The target was a LytTR family transcriptional regulator from Eubacteriales.

Target sequence: MTKRSIWYIMMPGTEVKGGETMKIKLESAQLPENEIIIRGDVTSDEVVSVLHLLRKKTSGKILLYKEEEQYIVDANEIVFAEVYGSRLLAYTKSDVYEAKGKLYELKEQLCGYAFVQVNKSTIVNIDCVKSIQAEFSGNYRIKLKERKEGLTLSRKYFKDFKDRI

Starting minibinder: NPPPSLDFKGKSLAEQLDALIYLLEAYRKFMKKIKKKARKALKKGEEPDYEGYTEKVKDYIEKNYGGDPEGQKMFMLMYMLWLKRQLQ

In silico complex, binder last:
Amino acid sequence: MTKRSIWYIMMPGTEVKGGETMKIKLESAQLPENEIIIRGDVTSDEVVSVLHLLRKKTSGKILLYKEEEQYIVDANEIVFAEVYGSRLLAYTKSDVYEAKGKLYELKEQLCGYAFVQVNKSTIVNIDCVKSIQAEFSGNYRIKLKERKEGLTLSRKYFKDFKDRI
Amino acid sequence: NPPPSLDFKGKSLAEQLDALIYLLEAYRKFMKKIKKKARKALKKGEEPDYEGYTEKVKDYIEKNYGGDPEGQKMFMLMYMLWLKRQLQ
């Protein structure tokens, strides 16, 4: 039994002159991971539009709170989030917001993005990590590219962190 | 700031899409000028300066994707396919 799924994406409703359309085909196969294959003139408006549609669907929006207002924030803008007291704080490059719910719930919303948990109270966007430095305690200190806060990478989470870089 | 890398090891689907979209849009933007020059030469009954265009593409790739072999390969392939179509 083939465990692999290959699918082509058709983009309905594209402004296609001359009757050009993309075809969609599903092909079952055994692969280590699923694939999306786009064949043809990859520089065409049709293909670029499909990539933008996929990007929009993969770009999660997270509802965050600041000063009694609700903000719709792109998941890619979050640098890290941490539990601080009874609050869950989400940090972007320039702002701090409050998230509702528990850290594990936010982590689930960010599933499929470059977030990894680094200690019991903190998740970080791997792409925002500048460096890690071993500490005398056996933990690591994470330095961020665009924020000055240092984060602790604890021993318990090191394997998960390492597997994601 | 260099373009997003096309080396996708350890990258999420969103990161891969960002890099691909950037590459395709950079290619389309760069080629807009070249395609206009080629059409203008053909309207005059002249041979477009394809060797000159190829040198411009090589310079662009080195400047913008010099540290990204995968990006270099993809950009050059798209150009070579366009060039092949012009020479048919």
């Amino acid at each position: 039994m083939t465990k692999r799924s290959i699918w082509y994406i058709m983009m309905p409703g594209t402004e296609v002159k001359g009757g050009e359309t993309m075809k969609i085909k599903l092909e079952s196969a055994q692969l280590p991971e699923n694939e999306i294959i786009i064949r043809g003139d990859v520089t065409s408006d049709e293909v670029v539009s499909v990539l933008h549609l996929l990007r929009k669907k993969t770009s999660g929006k997270i509802l965050l709170y600041k000063e009694e207002e609700q903000y719709i924030v792109d998941a890619n803008e979050i640098v890290f989030a941490e539990v601080y007291g009874s609050r869950l704080l989400a940090y972007t490059k320039s702002d701090v917001y409050e998230a509702k719910g528990k850290l594990y719930e936010l982590k689930e919303q960010l599933c499929g993005y470059a977030f990894v948990q680094v200690n019991k109270s903190t998740i970080v966007n791997i792409d925002c990590v500048k460096s890690i430095q071993a500490e005398f305690s056996g933990n690591y200190r994470i330095k961020l590219k665009e924020r000055k806060e240092g984060l602790t990478l604890s021993r318990k989470y090191f394997k998960d962190f390492k597997d994601r870089i | 700031n260099p373009p997003p890398s096309l080396d996708f090891k350890g990258k999420s689907l969103a990161e891969q899409l960002d890099a691909l979209i950037y590459l395709l849009e950079a290619y389309r933007k760069f080629m807009k000028k070249i395609k206009k020059k080629a059409r203008k030469a053909l309207k005059k009954g002249e041979e477009p300066d394809y060797e000159g265009y190829t040198e411009k593409v090589k310079d662009y790739i080195e400047k913008n994707y010099g540290g990204d072999p995968e990006g270099q390969k993809m950009f050059m392939l798209m150009y070579m396919l366009w060039l092949k179509r012009q020479l048919q």

All structures and binding effects here were computed rather than measured, and may be mistaken.

## Round 1: Four substitutions

After p.Phe8Leu/p.Leu20Gln/p.Met74Leu/p.Met78Phe, the binder was predicted to hold the target more tightly than the starting design did. In helix 3, Phe78 rested on target Val42 and Thr43 as methionine had, and its rigid ring perhaps covered them better. Leu8, Gln20 and Leu74 made no lasting contact, while binder Arg28 gained a hydrogen bond to the target's Thr43 backbone and packing against Asp45. No single substitution could be credited, and all four entered the parent sequence, the best design so far.

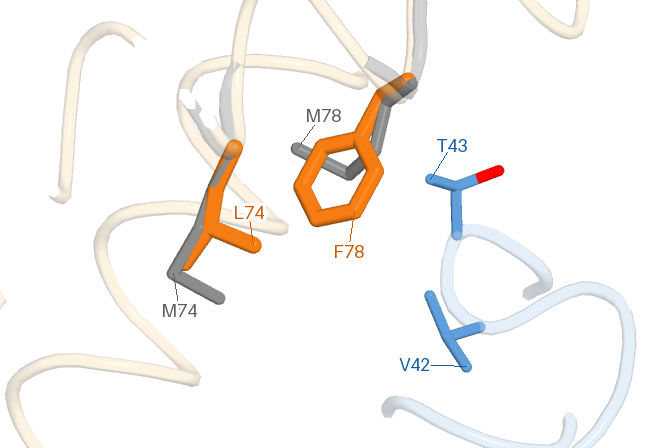
Substitutions p.Met78Phe/p.Met74Leu with target Val42 and Thr43, showing old side chains in gray, new ones in orange and target residues in blue. The close-ups each come from a single predicted structure, whose polar contacts are dashed; the text follows the consensus of the predictions, so the two can differ.

## Round 2: Along helix 1

Relative to the parent sequence, p.Leu13Lys/p.Leu17Met/p.Leu24Lys/p.Glu25Pro made the predicted interaction much weaker, and no reliable complex emerged. The three leucines had covered a stretch of target from Val42 to Thr58, and Glu25 had hydrogen bonded to target His52. Charges at packing positions and a proline within the helix were both plausible causes.

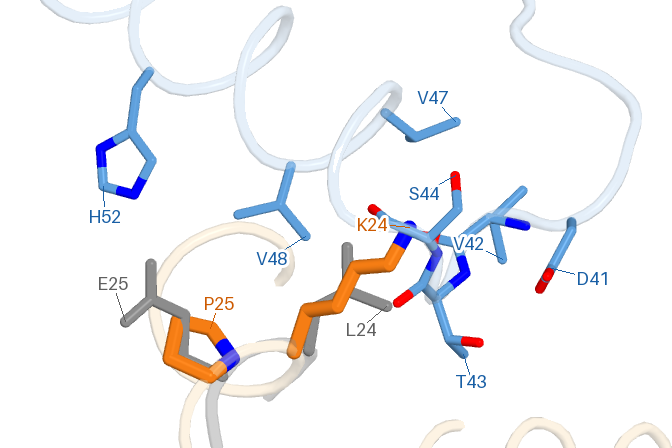
Substitutions p.Leu24Lys/p.Glu25Pro with target Val42, Thr43, Val48 and His52.

## Round 3: Two lysines

The p.Lys9Glu/p.Lys58Leu pair left predicted affinity about the same. Neither loop position 9 nor position 58 in helix 2 engaged the target steadily, before or after. Binder Asn1 picked up a hydrogen bond to target Glu108 without evident benefit, and the parent sequence stayed.

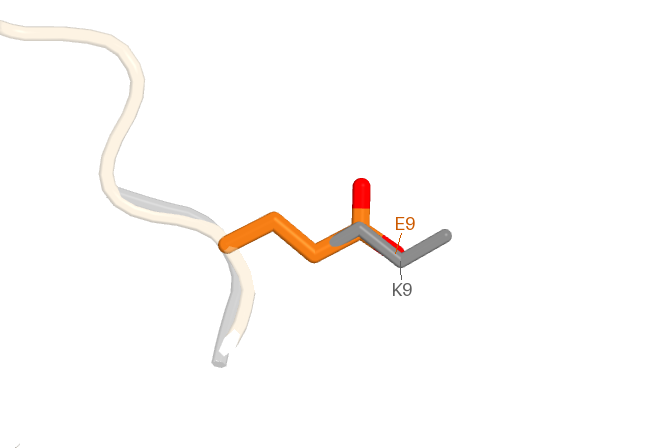
Substitution p.Lys9Glu, with no target residue near enough to draw.

## Round 4: Positions 14 and 27

With p.Ala14Tyr/p.Tyr27Ser, the modelled association seemed to deteriorate sharply, leaving the binder's placement uncertain. Ala14 had sat against target Arg55, and Tyr27 against target Thr43. A bulky ring may have crowded the first site, or serine may have left the second uncovered.

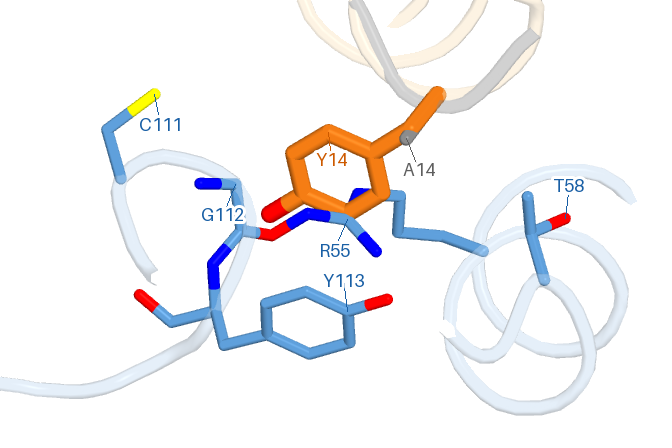
Substitution p.Ala14Tyr with target Arg55, Thr58 and Tyr113.

## Round 5: Positions 13 and 28

With p.Leu13Ser/p.Arg28Ala, the binder was predicted to hold the target less firmly. Leu13 had leaned on target Thr58, while Arg28 had formed a salt bridge with target Asp45 and also engaged Thr43 and Val48. Neither shorter replacement kept a steady contact and the binder shifted, so either loss could have mattered.

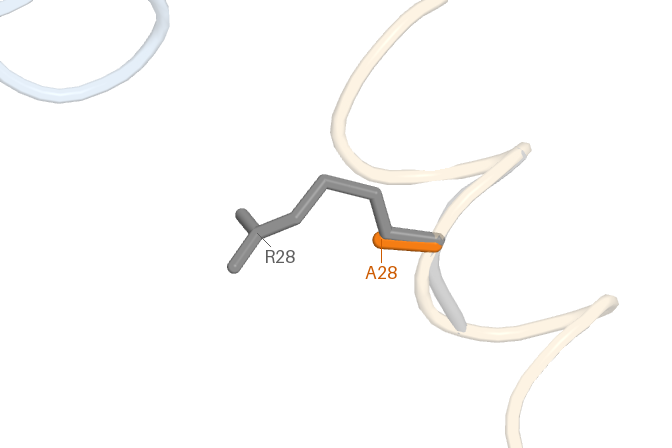
Substitution p.Arg28Ala, with no target residue within drawing range.

## Round 6: Positions 24 and 25

After p.Leu24Ile/p.Glu25Leu, the binder showed a predicted gain in affinity over the parent sequence. Ile24 kept target Thr43 but let go of Val42 and Val48, and Leu25 traded the hydrogen bond to target His52 for glancing contact with Val48 and Cys111.

The benefit may have arisen elsewhere along helix 1: binder Ile21 reached target Gly112, binder Tyr22 met target Cys111, and binder Lys32 formed a salt bridge with target Asp160. Both substitutions were carried forward.

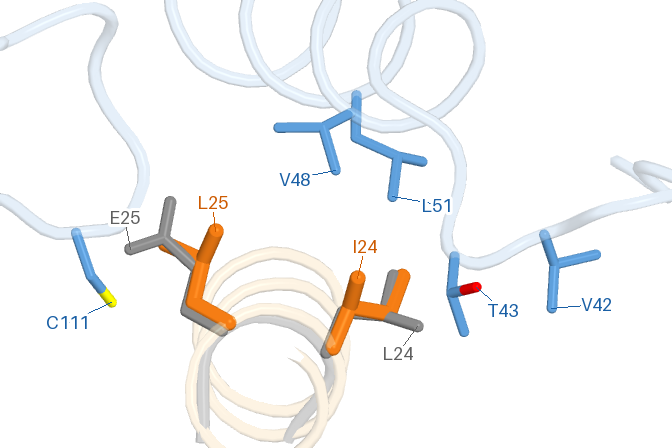
Substitutions p.Leu24Ile/p.Glu25Leu with target Val42, Thr43, Val48, Leu51 and Cys111.

## Round 7: Four interface positions

After p.Ala14Phe/p.Asp18Glu/p.Ile21Leu/p.Tyr27Trp, the binder was expected to grip far more loosely than the parent sequence. Phe14 spread beyond target Arg55 to residues including Thr58 and Tyr113, Leu21 exchanged target Gly112 for Val48 and Arg55, and Trp27 stayed on target Thr43. Glu18 kept the salt bridge to Arg55 but no longer packed against it.

Binder Tyr22 and Lys32 also lost their new partners, suggesting that the altered side chains disturbed how the helix sat.

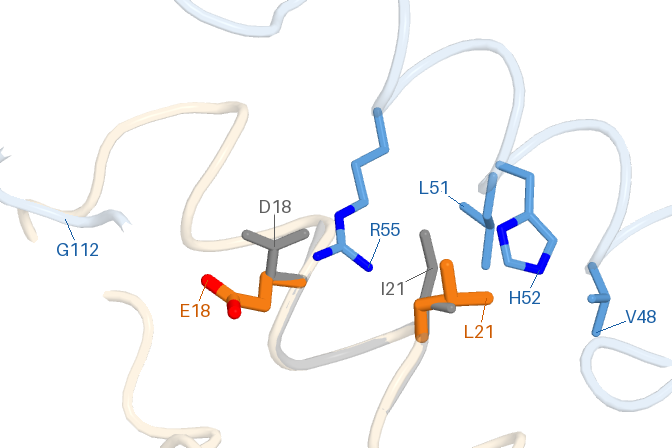
Substitutions p.Ile21Leu/p.Asp18Glu with target Val48, Leu51, His52, Arg55 and Gly112.

## Round 8: The middle of helix 1

Compared with the parent sequence, p.Leu17Ala/p.Asp18Tyr/p.Leu25Asn/p.Tyr27Gly made the computed interaction far weaker, with no trustworthy binding geometry. Leu17 had nestled against target Leu51, Leu54 and Arg55, and Asp18 had paired with that arginine. The substitutions removed hydrophobic bulk, a complementary charge and the ring over target Thr43 all at once, and glycine may also have loosened the helix.

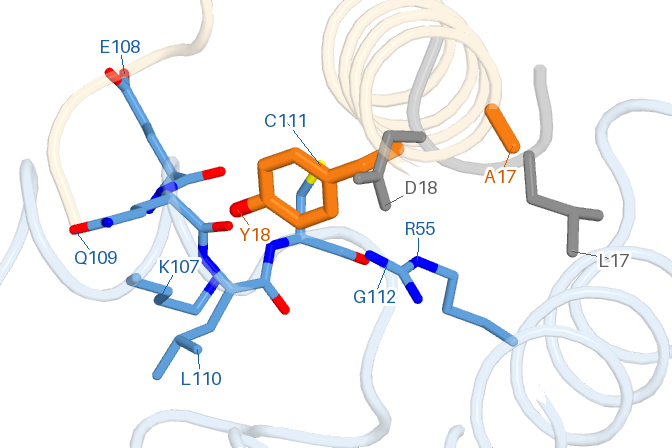
Substitutions p.Asp18Tyr/p.Leu17Ala with target Arg55 and Lys107 through Gly112.

## Round 9: Proline at 14

The p.Ala14Pro substitution compromised predicted affinity. Proline kept alanine's contact with target Arg55 and added Thr58 and Tyr113, but the binder moved. Its Leu17, Ile21 and Tyr22 lost target Leu51, Gly112 and Cys111, respectively, and its Glu15 approached the like-charged target Asp127. Those costs apparently outweighed the extra local packing.

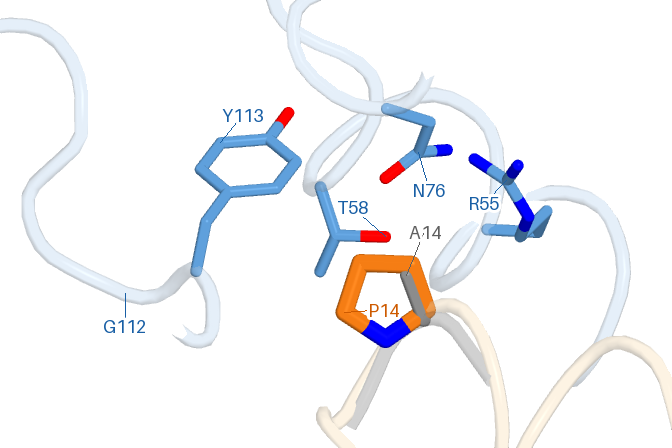
Substitution p.Ala14Pro with target Arg55, Thr58 and Tyr113.

## Round 10: Glycine at 14

With p.Ala14Gly, the modelled association seemed to improve. Where alanine had rested against target Arg55, glycine hydrogen bonded to it through the backbone. Glycine usually costs a helix some stability, but removing the methyl group probably gave the arginine access to the backbone carbonyl. Gly14 joined the parent sequence.

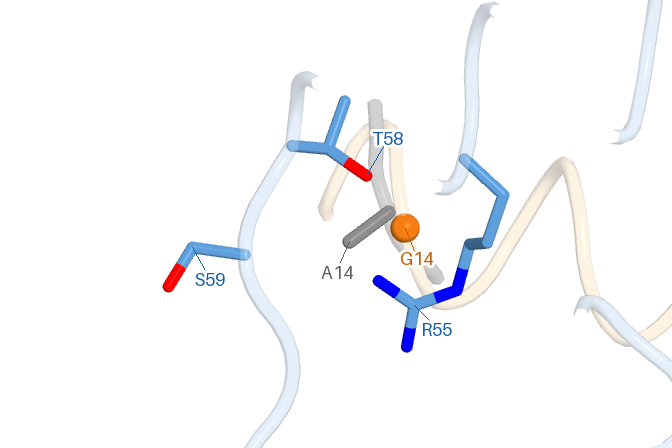
Substitution p.Ala14Gly with target Arg55, Thr58 and Ser59.

## Round 11: Positions 42 and 52

With p.Leu42Lys/p.Gly52Lys, the binder was predicted to hold the target about as firmly as before. These binder positions, in helices 1 and 2, had no persistent target contact in either form, which probably explained why they tolerated charge. Neither lysine was kept.

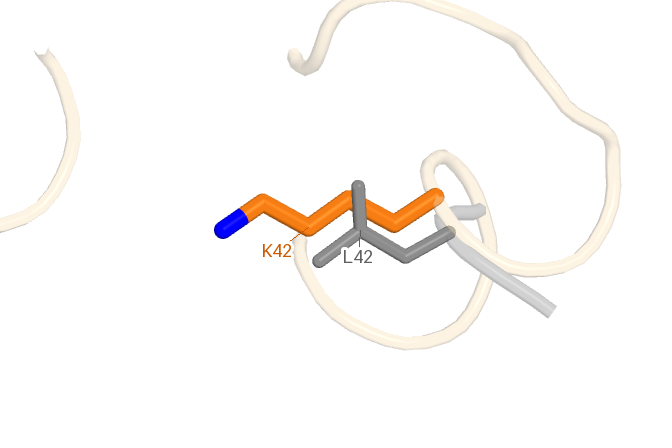
Substitution p.Leu42Lys, with no target residue close enough to show.

## Round 12: Aromatics at 24 and 27

After p.Ile24Tyr/p.Tyr27Phe, the binder showed a large predicted loss in affinity relative to the parent sequence. Tyr24 retained target Thr43, reached Val48 and hydrogen bonded to Asp45, and binder Arg85 gained a salt bridge with target Asp41. However, binder Phe27 and Arg28 no longer lay against Thr43. Uncovering that threonine may have been costly, though the contacts did not readily explain so large a drop.

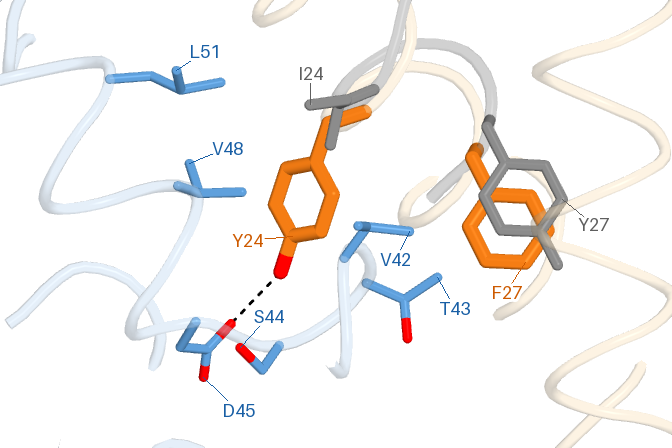
Substitutions p.Ile24Tyr/p.Tyr27Phe with target Thr43, Asp45 and Val48.

## Round 13: Glutamate at 13

After p.Leu13Glu, the binder was expected to hold on much more loosely than the parent sequence, and could not be placed reliably. This time the leucine against target Thr58 was replaced alone. A carboxylate, which is costly to strip of water, was probably a poor match for that packing site.

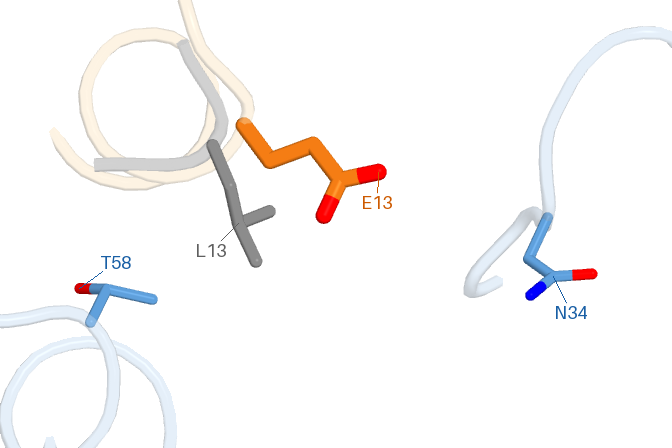
Substitution p.Leu13Glu with target Asn34 and Thr58.

## Round 14: Glutamate at 18

Relative to the parent sequence, p.Asp18Glu made the predicted interaction far weaker and yielded no convincing complex. Asp18 had offered target Arg55 both packing and a salt bridge. Glutamate carries the same charge on a chain one methylene longer, so geometry seemed to matter, consistent with the packing it lost in round 7.

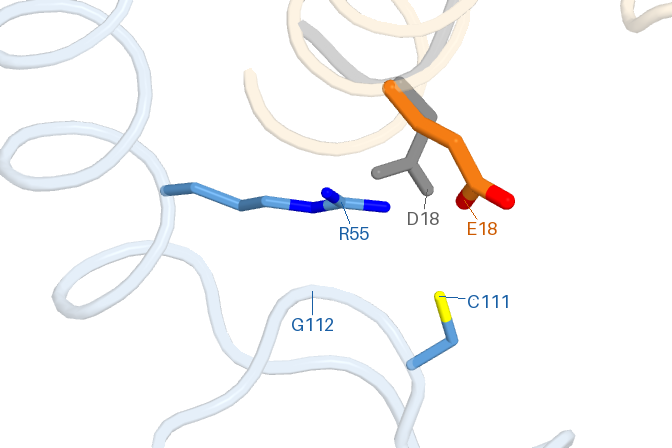
Substitution p.Asp18Glu with target Arg55, Cys111 and Gly112.

## Round 15: Positions 13 and 21

The p.Leu13Tyr/p.Ile21Ala pair severely compromised predicted affinity. Tyr13 kept target Thr58 and added Ile36, while Ala21 touched target Leu51 and Arg55 but gave up His52 and Gly112. The binder shifted, losing Gly14's hydrogen bond to Arg55 and Asp18's packing against it. Isoleucine may have braced the helix, although the tyrosine could equally have displaced it.

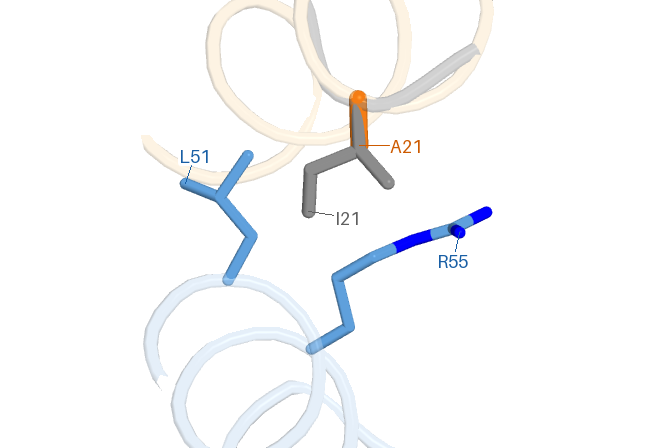
Substitution p.Ile21Ala with target Leu51 and Arg55.

## What this target wanted

The best design came from round 10 and was predicted to bind far better than the start. It carried p.Phe8Leu/p.Ala14Gly/p.Leu20Gln/p.Leu24Ile/p.Glu25Leu/p.Met74Leu/p.Met78Phe.

Final sequence: NPPPSLDLKGKSLGEQLDAQIYLILAYRKFMKKIKKKARKALKKGEEPDYEGYTEKVKDYIEKNYGGDPEGQKLFMLFYMLWLKRQLQ

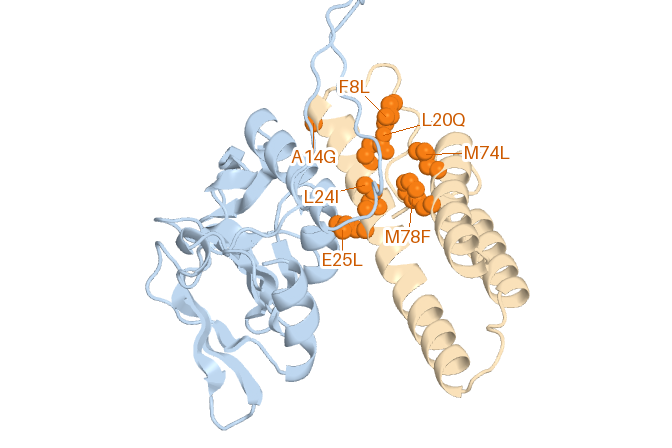
The final complex, with the target in pale blue, the binder in pale orange and side chains that differ from the start as orange spheres.

The predictions favored an interface carried by helix 1 and fitted closely around target Arg55. Single substitutions gave the clearest preferences: hydrophobic leucine at binder position 13 against target Thr58, tiny glycine at 14, and short, acidic aspartate at 18.

Grouped substitutions supported, less directly, aliphatic Leu17 and Ile21 over target Leu51, and Ile24, Tyr27 and Phe78 around target Thr43. Binder Tyr22 covered target Glu108 and Cys111, while the binder's basic Arg28 and Lys32 paired with target Asp45 and Asp160.

The predictions disfavored glutamate at 13 or 18, proline at 14, and combinations that put a large ring at 14, replaced Tyr27, or trimmed 17, 21 or 28 to alanine. Charge changes away from the interface did little, and extra local contacts were no assurance of tighter predicted binding.